Editing a nanobody against a helical face of a histidine kinase domain

The surface this nanobody covers is a mostly helical face of a Planctomycetota protein containing a signal transduction histidine kinase dimerisation/phosphoacceptor domain. Every structure and outcome here is computed rather than measured, with binding predicted from how a model rates the interface.

Target sequence: MSVEDEPTPAADEQRAGDLRQLEHDIKSYLNVVSMGLFALEGVKDEPDKVADLCKTIEEDGVKPLKGIVAEIVALARNAQK

Starting nanobody: QVQLQESGGGLVQAGGSLRLSCAASGNIDSIEMIGWYRQAPGKEREFVAGIQDDTTIYADSVKGRFTISRDNAKNTVYLQMNSLKPEDTAVYYCAARLSGSTGPYWGQGTQVTVSS

Here is the predicted structure of the unmutated complex.
């Protein structure tokens, strides 16, 4: 079984840049979730405020994180080829 | 320990602006995030805005009018409040989440009063 050659230096730099952007985006969305949870503790007795914050956590944190997971899986599948 | 000191509150006319400051001192390396909350008379406390690293979030009621920012050199978080409305009248609290702790660490609060 032959192993495909390593990508060119330009492709290596592109992959490294893509991974740095993914890491930054992951940290940012995790921060939204963390801040949302912190905010929930401060308003736990106000049902409408709780609902608004849960929506923010889902839309601005969890959903984008699910998208990044899909992107990582796609990158891993391409590396297998 | 960490100390949080709010300032910048006051009386302002509707449509006006104020900038609140939350100066942090002490063991500031333990601070993971800073948030602003507010509590109006007879109402429950509500979240206003938060900042962690370069990430910010806002309550829907203040989006587009309030901006949270940080000056790391001064260990200070700001809340720029524009287009103020009478319903923004409240005591505003700075709060921090500290590493290794449960629950928020609260400042003492600063009064903001918006007159019609």
């Amino acid at each position: 079984m032959s192993v495909e050659d390593e990508p060119t230096p330009a492709a290596d730099e592109q992959r490294a840049g893509d991974l740095r952007q993914l890491e930054h985006d992951i940290k940012s969305y995790l921060n939204v979730v963390s801040m949302g949870l912190f905010a929930l503790e401060g308003v736990k007795d106000e049902p409408d405020k709780v609902a608004d914050l849960c929506k923010t956590i889902e839309e601005d944190g969890v959903k984008p994180l699910k998208g990044i997971v899909a992107e990582i899986v796609a990158l891993a599948r391409n590396a297998q080829k | 320990q960490v100390q949080l000191q709010e300032s910048g509150g006051g009386l302002v006319q509707a449509g006006g602006s104020l900038r609140l400051s939350c100066a942090a001192s002490g063991n500031i390396d333990s601070i993971e995030m800073i948030g602003w909350y507010r509590q109006a008379p007879g109402k429950e406390r509500e979240f206003v805005a938060g900042i962690q690293d370069d990430t910010t979030i806002y309550a829907d009621s203040v989006k587009g009018r309030f901006t949270i920012s940080r000056d790391n050199a001064k260990n200070t978080v700001y809340l720029q409040m524009n287009s103020l409305k009478p319903e923004d009248t409240a005591v505003y609290y700075c709060a921090a989440r500290l590493s290794g702790s449960t629950g928020p660490y609260w400042g003492q609060g600063t009064q903001v009063t918006v007159s019609s």

Numbering runs sequentially along each chain, without an antibody scheme. The target's Met35, Phe38 and Ala39 form a nonpolar patch, with the polar Asn31 toward one end and the charged Glu46 and Lys49 toward the other. At the start, the binder's CDR2 lies over target Asn31 through Met35, CDR1 and CDR3 meet at target Phe38, and the framework's Tyr37 and Phe47 cover target Ala39. Each variant is built on, and compared with, the best design so far, called the reference. Edits always refer to the binder.

The first variant pairs I57Y in CDR2 with A95P at the base of CDR3, and it is predicted to bind worse. Binder Ile57 rests against target Val32 and Met35, while binder Ala95 only grazes target Phe38. The model cannot place the variant reliably, so its new contacts are unknown. A larger ring or a proline in the supporting strand could each disturb the fit.

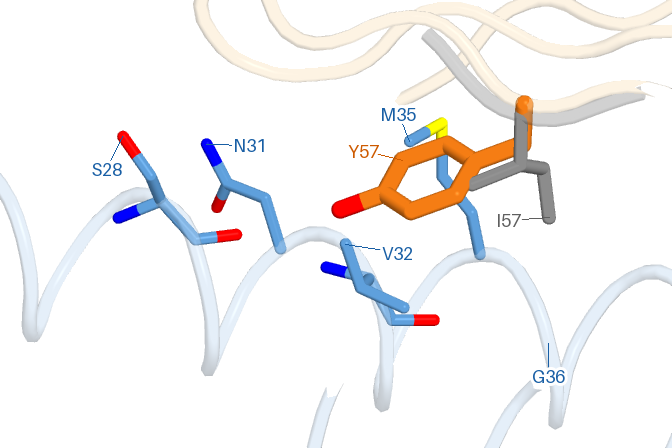
I57Y laid onto the earlier pose, with the old side chain gray, the new one orange and target residues, including Val32 and Met35, blue. Here and below, any dashes link polar atoms that lie close in one sampled model; the text counts only contacts that most of the models share.

With T55L and I57V, both in CDR2, predicted binding is weaker. The original side chains share target Met35, with binder Thr55 also against target Asn31 and binder Ile57 against target Val32. No dependable pose emerges, though adding bulk at one position while trimming its neighbor may spoil how the loop sits.

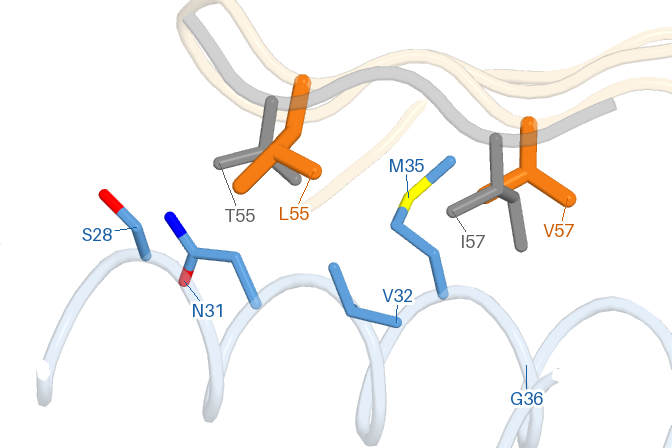
T55L and I57V beside target Asn31, Val32 and Met35.

G35K in CDR1 together with D53T in CDR2 comes out behind in the prediction. Binder Gly35 scarcely reaches target Phe38, and binder Asp53 hydrogen bonds to target Asn31. The variant's placement is uncertain, but a lysine here would bring a charge toward the nonpolar patch, which is usually costly.

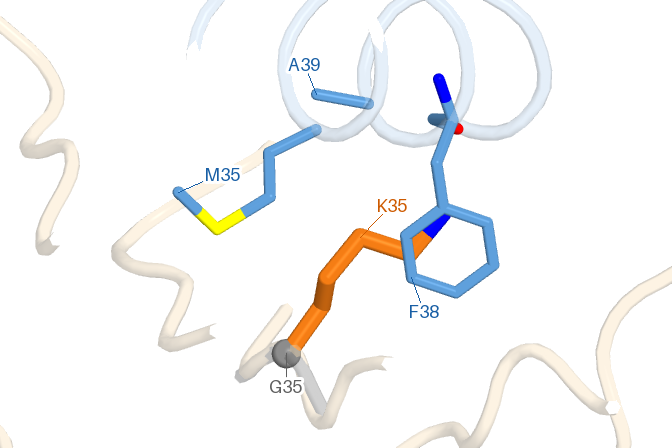
G35K laid onto the earlier pose, near target Met35, Phe38 and Ala39.

The combination of M33Y, T55L and P104N, one edit in each CDR, is disfavored by the calculation. Binder Met33 lies on target Ser34, Met35 and Phe38, and binder Pro104 on target Phe38 and Glu41. Both gain polar groups beside the aromatic ring, while the CDR2 leucine adds bulk near target Asn31. With no reliable pose, these possible costs cannot be separated.

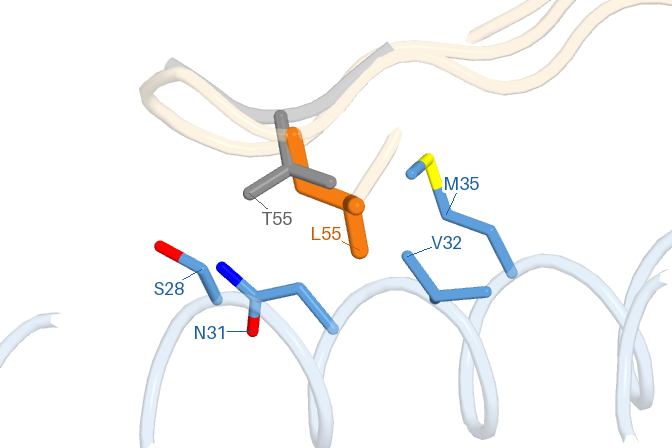
T55L laid onto the earlier pose, near target Asn31 and Met35.

Q52D and T55Y in CDR2, with G103A in CDR3, make a variant that is less likely to bind, by the model. Binder Gln52 and Thr55 both lean on target Asn31 and Met35, the glutamine adding a backbone hydrogen bond to that asparagine, while binder Gly103 brushes target Glu41. The pose becomes uncertain. A short acid and a bulky ring may be poor covers for the methionine.

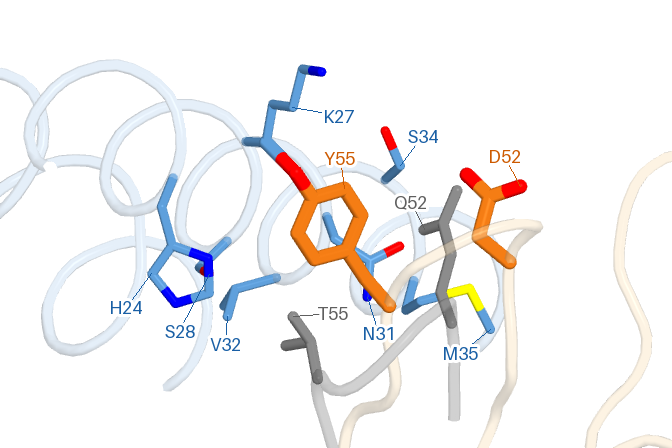
T55Y and Q52D near target Ser28, Asn31 and Met35.

D53L in CDR2, with R97N and P104K in CDR3, is predicted to bind worse. Leucine cannot make the side-chain hydrogen bond that binder Asp53 offers target Asn31, and the other edits replace both CDR3 residues that press on target Phe38. Poorer cover for that ring is a plausible cause, although the model settles on no clear arrangement. The starting design is still the reference.

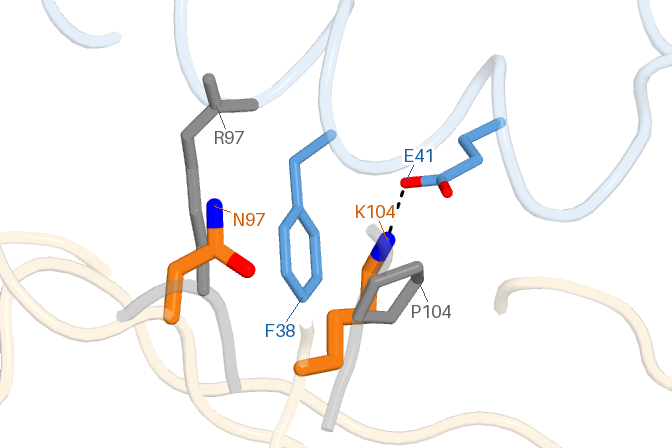
P104K and R97N near target Phe38 and Glu41.

G35L in CDR1, with Q52K, D53S and T55G in CDR2, comes out ahead in the prediction. Where glycine offered almost nothing, binder Leu35 now packs against target Phe38 and Ala39. Binder Lys52 keeps the glutamine's contacts, while binder Ser53 and Gly55 only skim the helix, giving up the aspartate's hydrogen bond and the threonine's packing. Binder Ile57 gains target Thr56, and binder Tyr37 loses its bond to the backbone of target Phe38. Filling space over the nonpolar patch is an attractive explanation, but no edit is isolated. All four carry forward in the new reference.

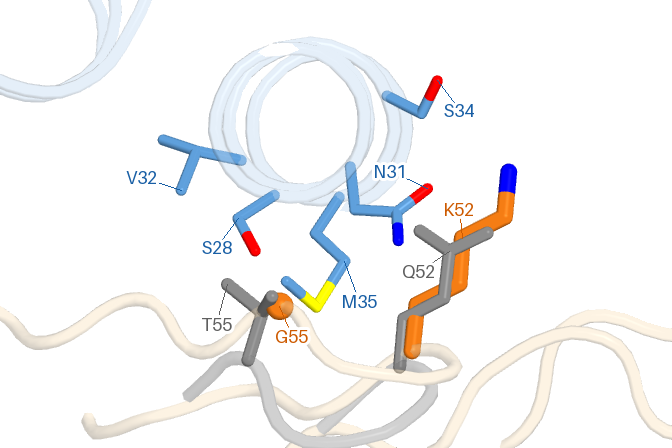
Q52K and T55G beside target Asn31, Ser34 and Met35.

Predicted binding is weaker with R97Y and T102G in CDR3. Binder Tyr97 lies against target Phe38 as the arginine did, but binder Gly102 loses the threonine's light touch on target Phe38 and Glu41, and binder Pro104 slips off the phenylalanine. Offering ring against ring apparently does not make up for a loop that covers less.

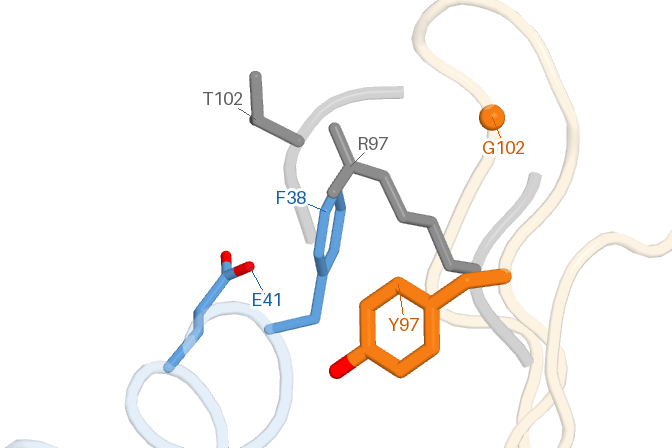
R97Y and T102G near target Phe38 and Glu41.

I51V, D54Y, G55P and Y58R, all in CDR2, leave the design far behind in the prediction. In the reference, binder Asp54 rests on target His24, and the other edited residues make only glancing contacts, from target Ser28 to Asp60. The variant has no trustworthy pose. Proline cannot adopt many of glycine's backbone angles, so a distorted turn is one possibility.

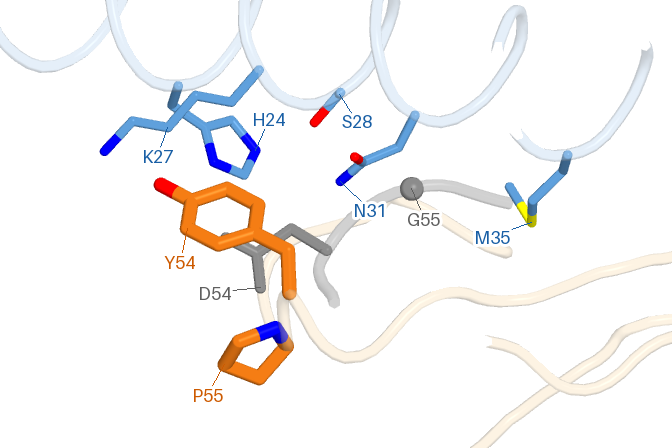
D54Y and G55P laid onto the earlier pose, near target His24, Ser28 and Asn31.

M33Y, K52N and R97L, spread over all three CDRs, are disfavored by the calculation. Binder Tyr33 keeps target Met35 and Phe38 but loses Ser34. Binder Asn52 hydrogen bonds to target Asn31 without the lysine's packing on Met35. Binder Leu97 still meets target Phe38, yet binder Pro104 leaves it. Binder Asp54 gains contact with target Asn31, but binder Glu44 and Asp60 approach target Asp48 and Asp60, respectively. Thinner packing and repulsion between acids could both contribute.

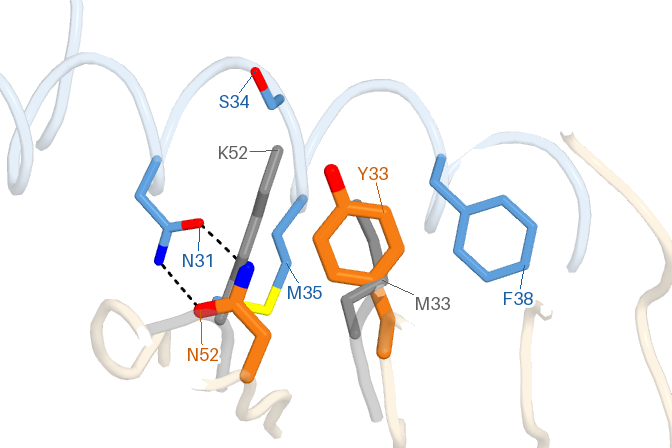
M33Y and K52N beside target Asn31, Ser34, Met35 and Phe38.

With I57L in CDR2 and R97K in CDR3, the design is predicted to bind far better. Binder Leu57 keeps target Val32 and Thr56 while easing off Met35, and binder Lys97 packs on target Phe38 as arginine did. Binder Asp54 gains a hydrogen bond to target Ser28, although binder Lys52 loses its backbone bond to target Asn31 and the Asp60 residues of the two chains draw close. These small shifts hardly explain so large a gain; leucine's different branching may let CDR2 settle better. This variant becomes the reference, with both edits kept.

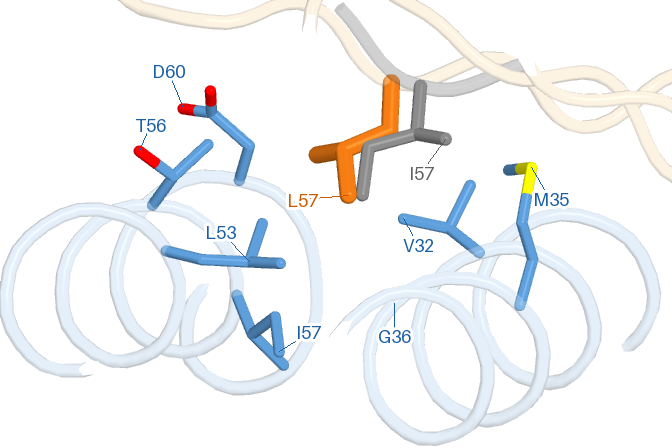
I57L among target Val32, Met35 and Thr56.

M33F in CDR1, with T102D, G103E and P104W in CDR3, is less likely to bind, by the model. Binder Phe33 and Trp104 keep their predecessors' partners, but the new acids hold no lasting contact, and binder Leu35 loses target Phe38. The large rings may crowd the leucine away, and extra negative charge is probably unwelcome near target Glu41.

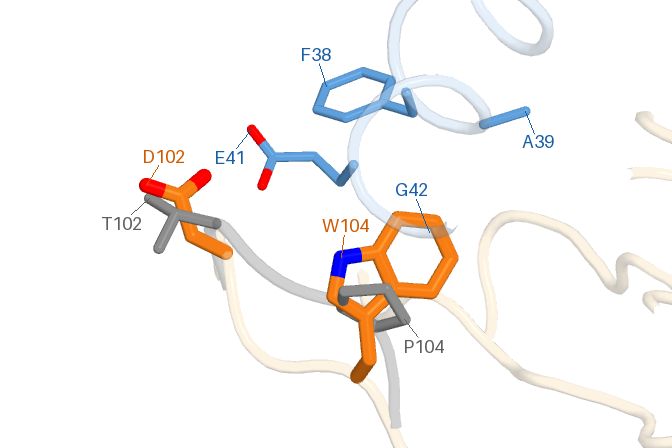
P104W and T102D near target Phe38 and Glu41.

D54P, G55A and L57Y in CDR2, with A96P in CDR3, give far weaker predicted binding. Binder Tyr57 packs broadly and hydrogen bonds to target Thr56 and the backbone of target Ile57, while binder Ala55 gains packing on target Ser28 and Asn31. However, binder Pro54 loses the aspartate's hydrogen bonds to target His24 and Ser28. Binder Tyr37 loses its bond to the backbone of target Ala39, and binder Lys52 trades a bond to target Ser34 for one to Asn31. Binder Pro96, like alanine, just grazes target Phe38. The added contacts seem to come at the expense of more useful ones.

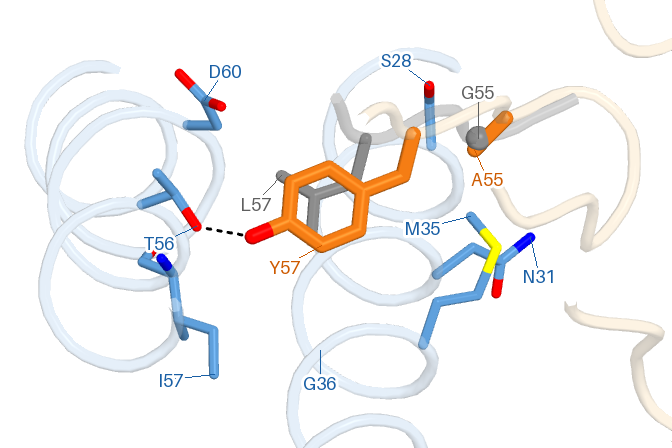
L57Y and G55A near target Ser28, Asn31, Met35 and Thr56.

I51Y, S53Y and D54Q in CDR2, with K97M in CDR3, are strongly disfavored by the calculation. Neither tyrosine gains a real grip on the target. Binder Gln54 packs on target His24 and Ser28, with a backbone bond to the serine, but loses the bond to the histidine. Binder Met97 stays on target Phe38, while binder Pro104 and Trp106 lose target Glu41 and Gly42, respectively. The interface appears to loosen at both loops.

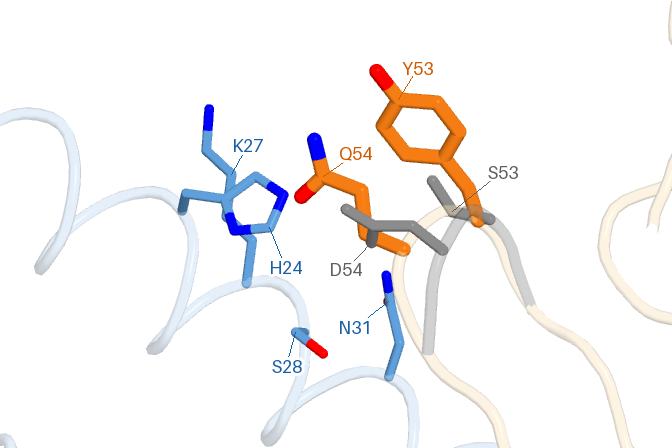
D54Q and S53Y near target His24, Ser28 and Asn31.

The variant carrying I51F, S53T and G55S in CDR2 and K97S in CDR3 is predicted to bind far worse. The original CDR2 residues touch the target helix only lightly, whereas binder Lys97 lies against target Phe38. The model finds no convincing pose. Serine probably lacks the reach to cover that ring, and the larger CDR2 side chains may reshape their loop.

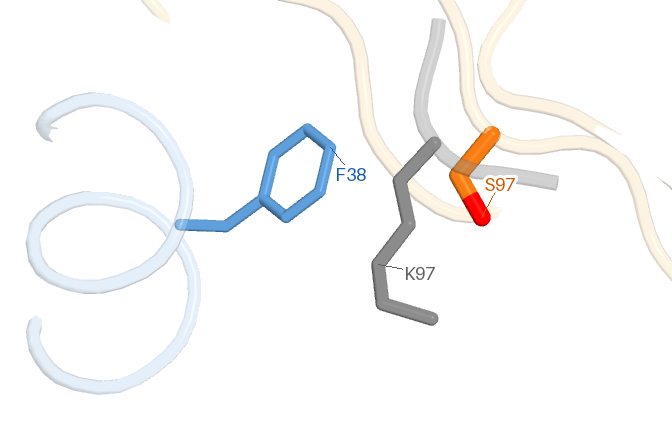
K97S laid onto the earlier pose, beside target Phe38.

L35Q in CDR1, L57I in CDR2, and A96G and K97L in CDR3 together fall far behind in the prediction. Glutamine puts a polar amide where binder Leu35 covers target Met35, Phe38 and Ala39, and isoleucine reverses the earlier edit over target Val32. The CDR3 edits alter the loop beside target Phe38. No firm pose results, but losing the leucine's nonpolar fit is a reasonable suspect.

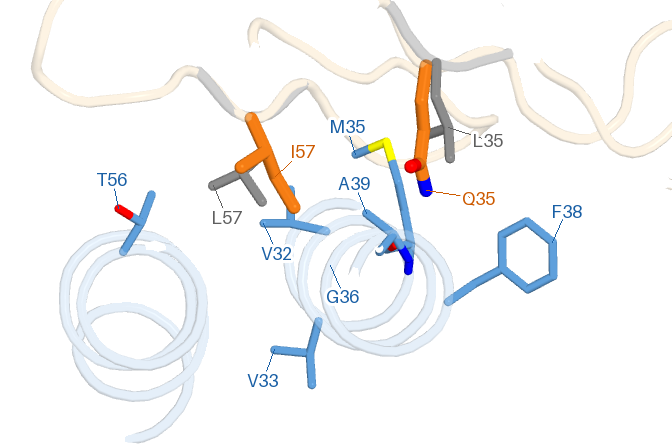
L57I and L35Q laid onto the earlier pose, near target Val32, Met35, Phe38 and Ala39.

With M33I in CDR1 and S101K and T102S in CDR3, predicted binding is stronger. Binder Ile33 covers target Met35 and Phe38 just as methionine did, position 101 still holds no steady contact, and binder Ser102 brushes target Phe38 and Glu41 like the threonine. The contacts do not explain the gain, though isoleucine is less flexible than methionine and may cost less to order. All three edits enter the reference.

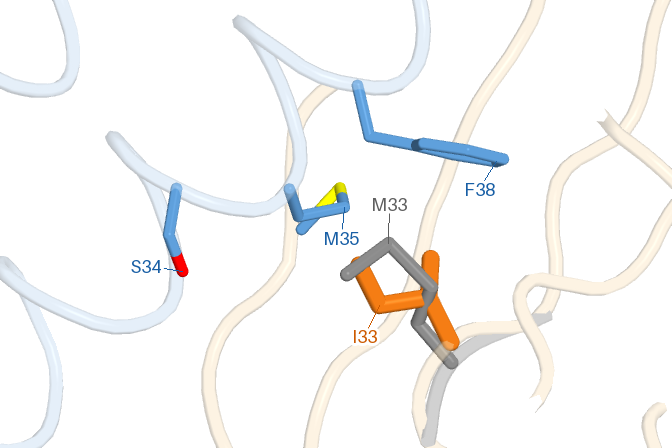
M33I beside target Ser34, Met35 and Phe38.

G50S in CDR2 with G103P in CDR3 is much less likely to bind, by the model. These glycines hardly touch target Met35 and Phe38, respectively, yet the variant cannot be placed with confidence. Their value may lie in leaving room or permitting a particular backbone shape.

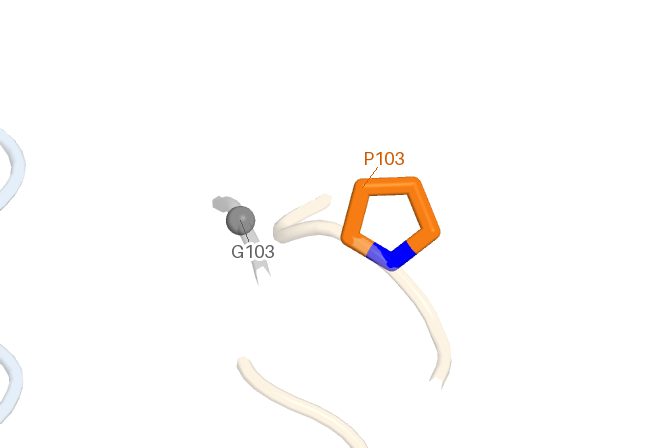
G103P laid onto the earlier pose, with no target residue close enough to be drawn.

L57K and Y58H in CDR2 are predicted to bind far worse. Binder Leu57 sits against target Val32, Met35 and Thr56, while binder Tyr58 skims target Thr56 and Asp60. The variant's pose is unresolved, but lysine would put a charge into a largely nonpolar seat, which could be costly even with an aspartate nearby.

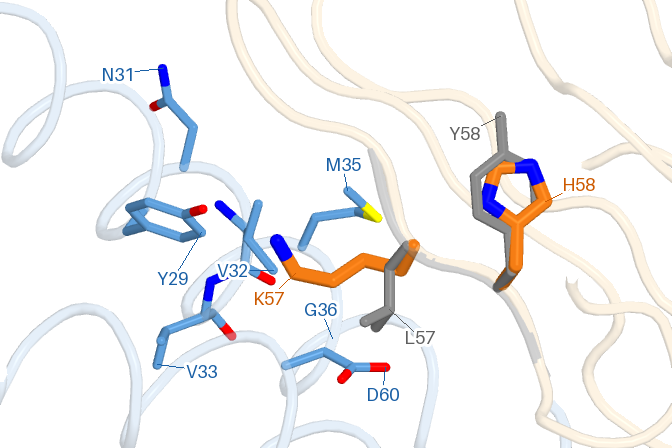
L57K and Y58H laid onto the earlier pose, near target Val32, Met35 and Asp60.

The best design overall is therefore the reference carrying M33I, G35L, Q52K, D53S, T55G, I57L, R97K, S101K and T102S. It is predicted to bind far better than the start, with a confidently modelled interface.

Final nanobody: QVQLQESGGGLVQAGGSLRLSCAASGNIDSIEIILWYRQAPGKEREFVAGIKSDGTLYADSVKGRFTISRDNAKNTVYLQMNSLKPEDTAVYYCAAKLSGKSGPYWGQGTQVTVSS

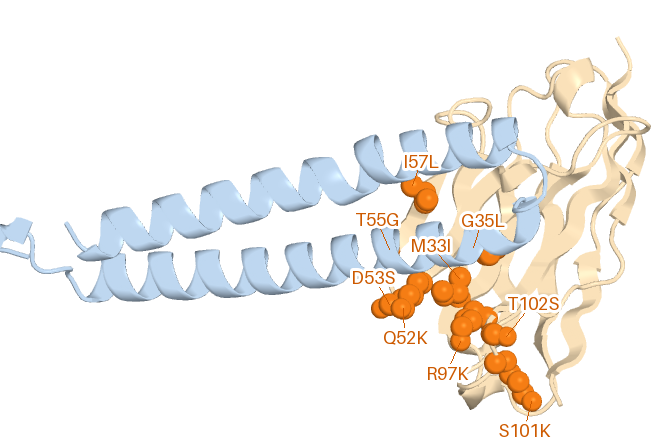
The whole final complex, with the target pale blue, the binder pale orange and side chains that differ from the start as orange spheres.

What the predictions favor on this target is close, mostly aliphatic cover for its Met35, Phe38 and Ala39. Binder Ile33 and Leu35 supply it, joined at the phenylalanine by binder Pro104 and the long, positively tipped Lys97, while binder Leu57 extends it to target Val32 and Thr56. Along the polar end, the favored arrangement has binder Asp54 hydrogen bonding to target His24 and Ser28, binder Lys52 to target Ser34, and small residues at binder positions 53 and 55. The unedited framework carries much of the rest: binder Tyr37 and Arg45 bond to the target backbone at Ala39 and Gly42, binder Phe47 covers target Ala39 and Leu53, and binder Glu46 and Lys63 form salt bridges with target Lys49 and Asp60.

The calculations disfavor variants with new aromatic rings or prolines in the loops, polar or charged side chains at binder positions 35 and 57, anything but lysine or arginine among the residues tried at 97, or replacements for the glycines at 50 and 103 and the one introduced at 55. Because every variant combines edits, these preferences are inferred from patterns, and none is established for a single residue.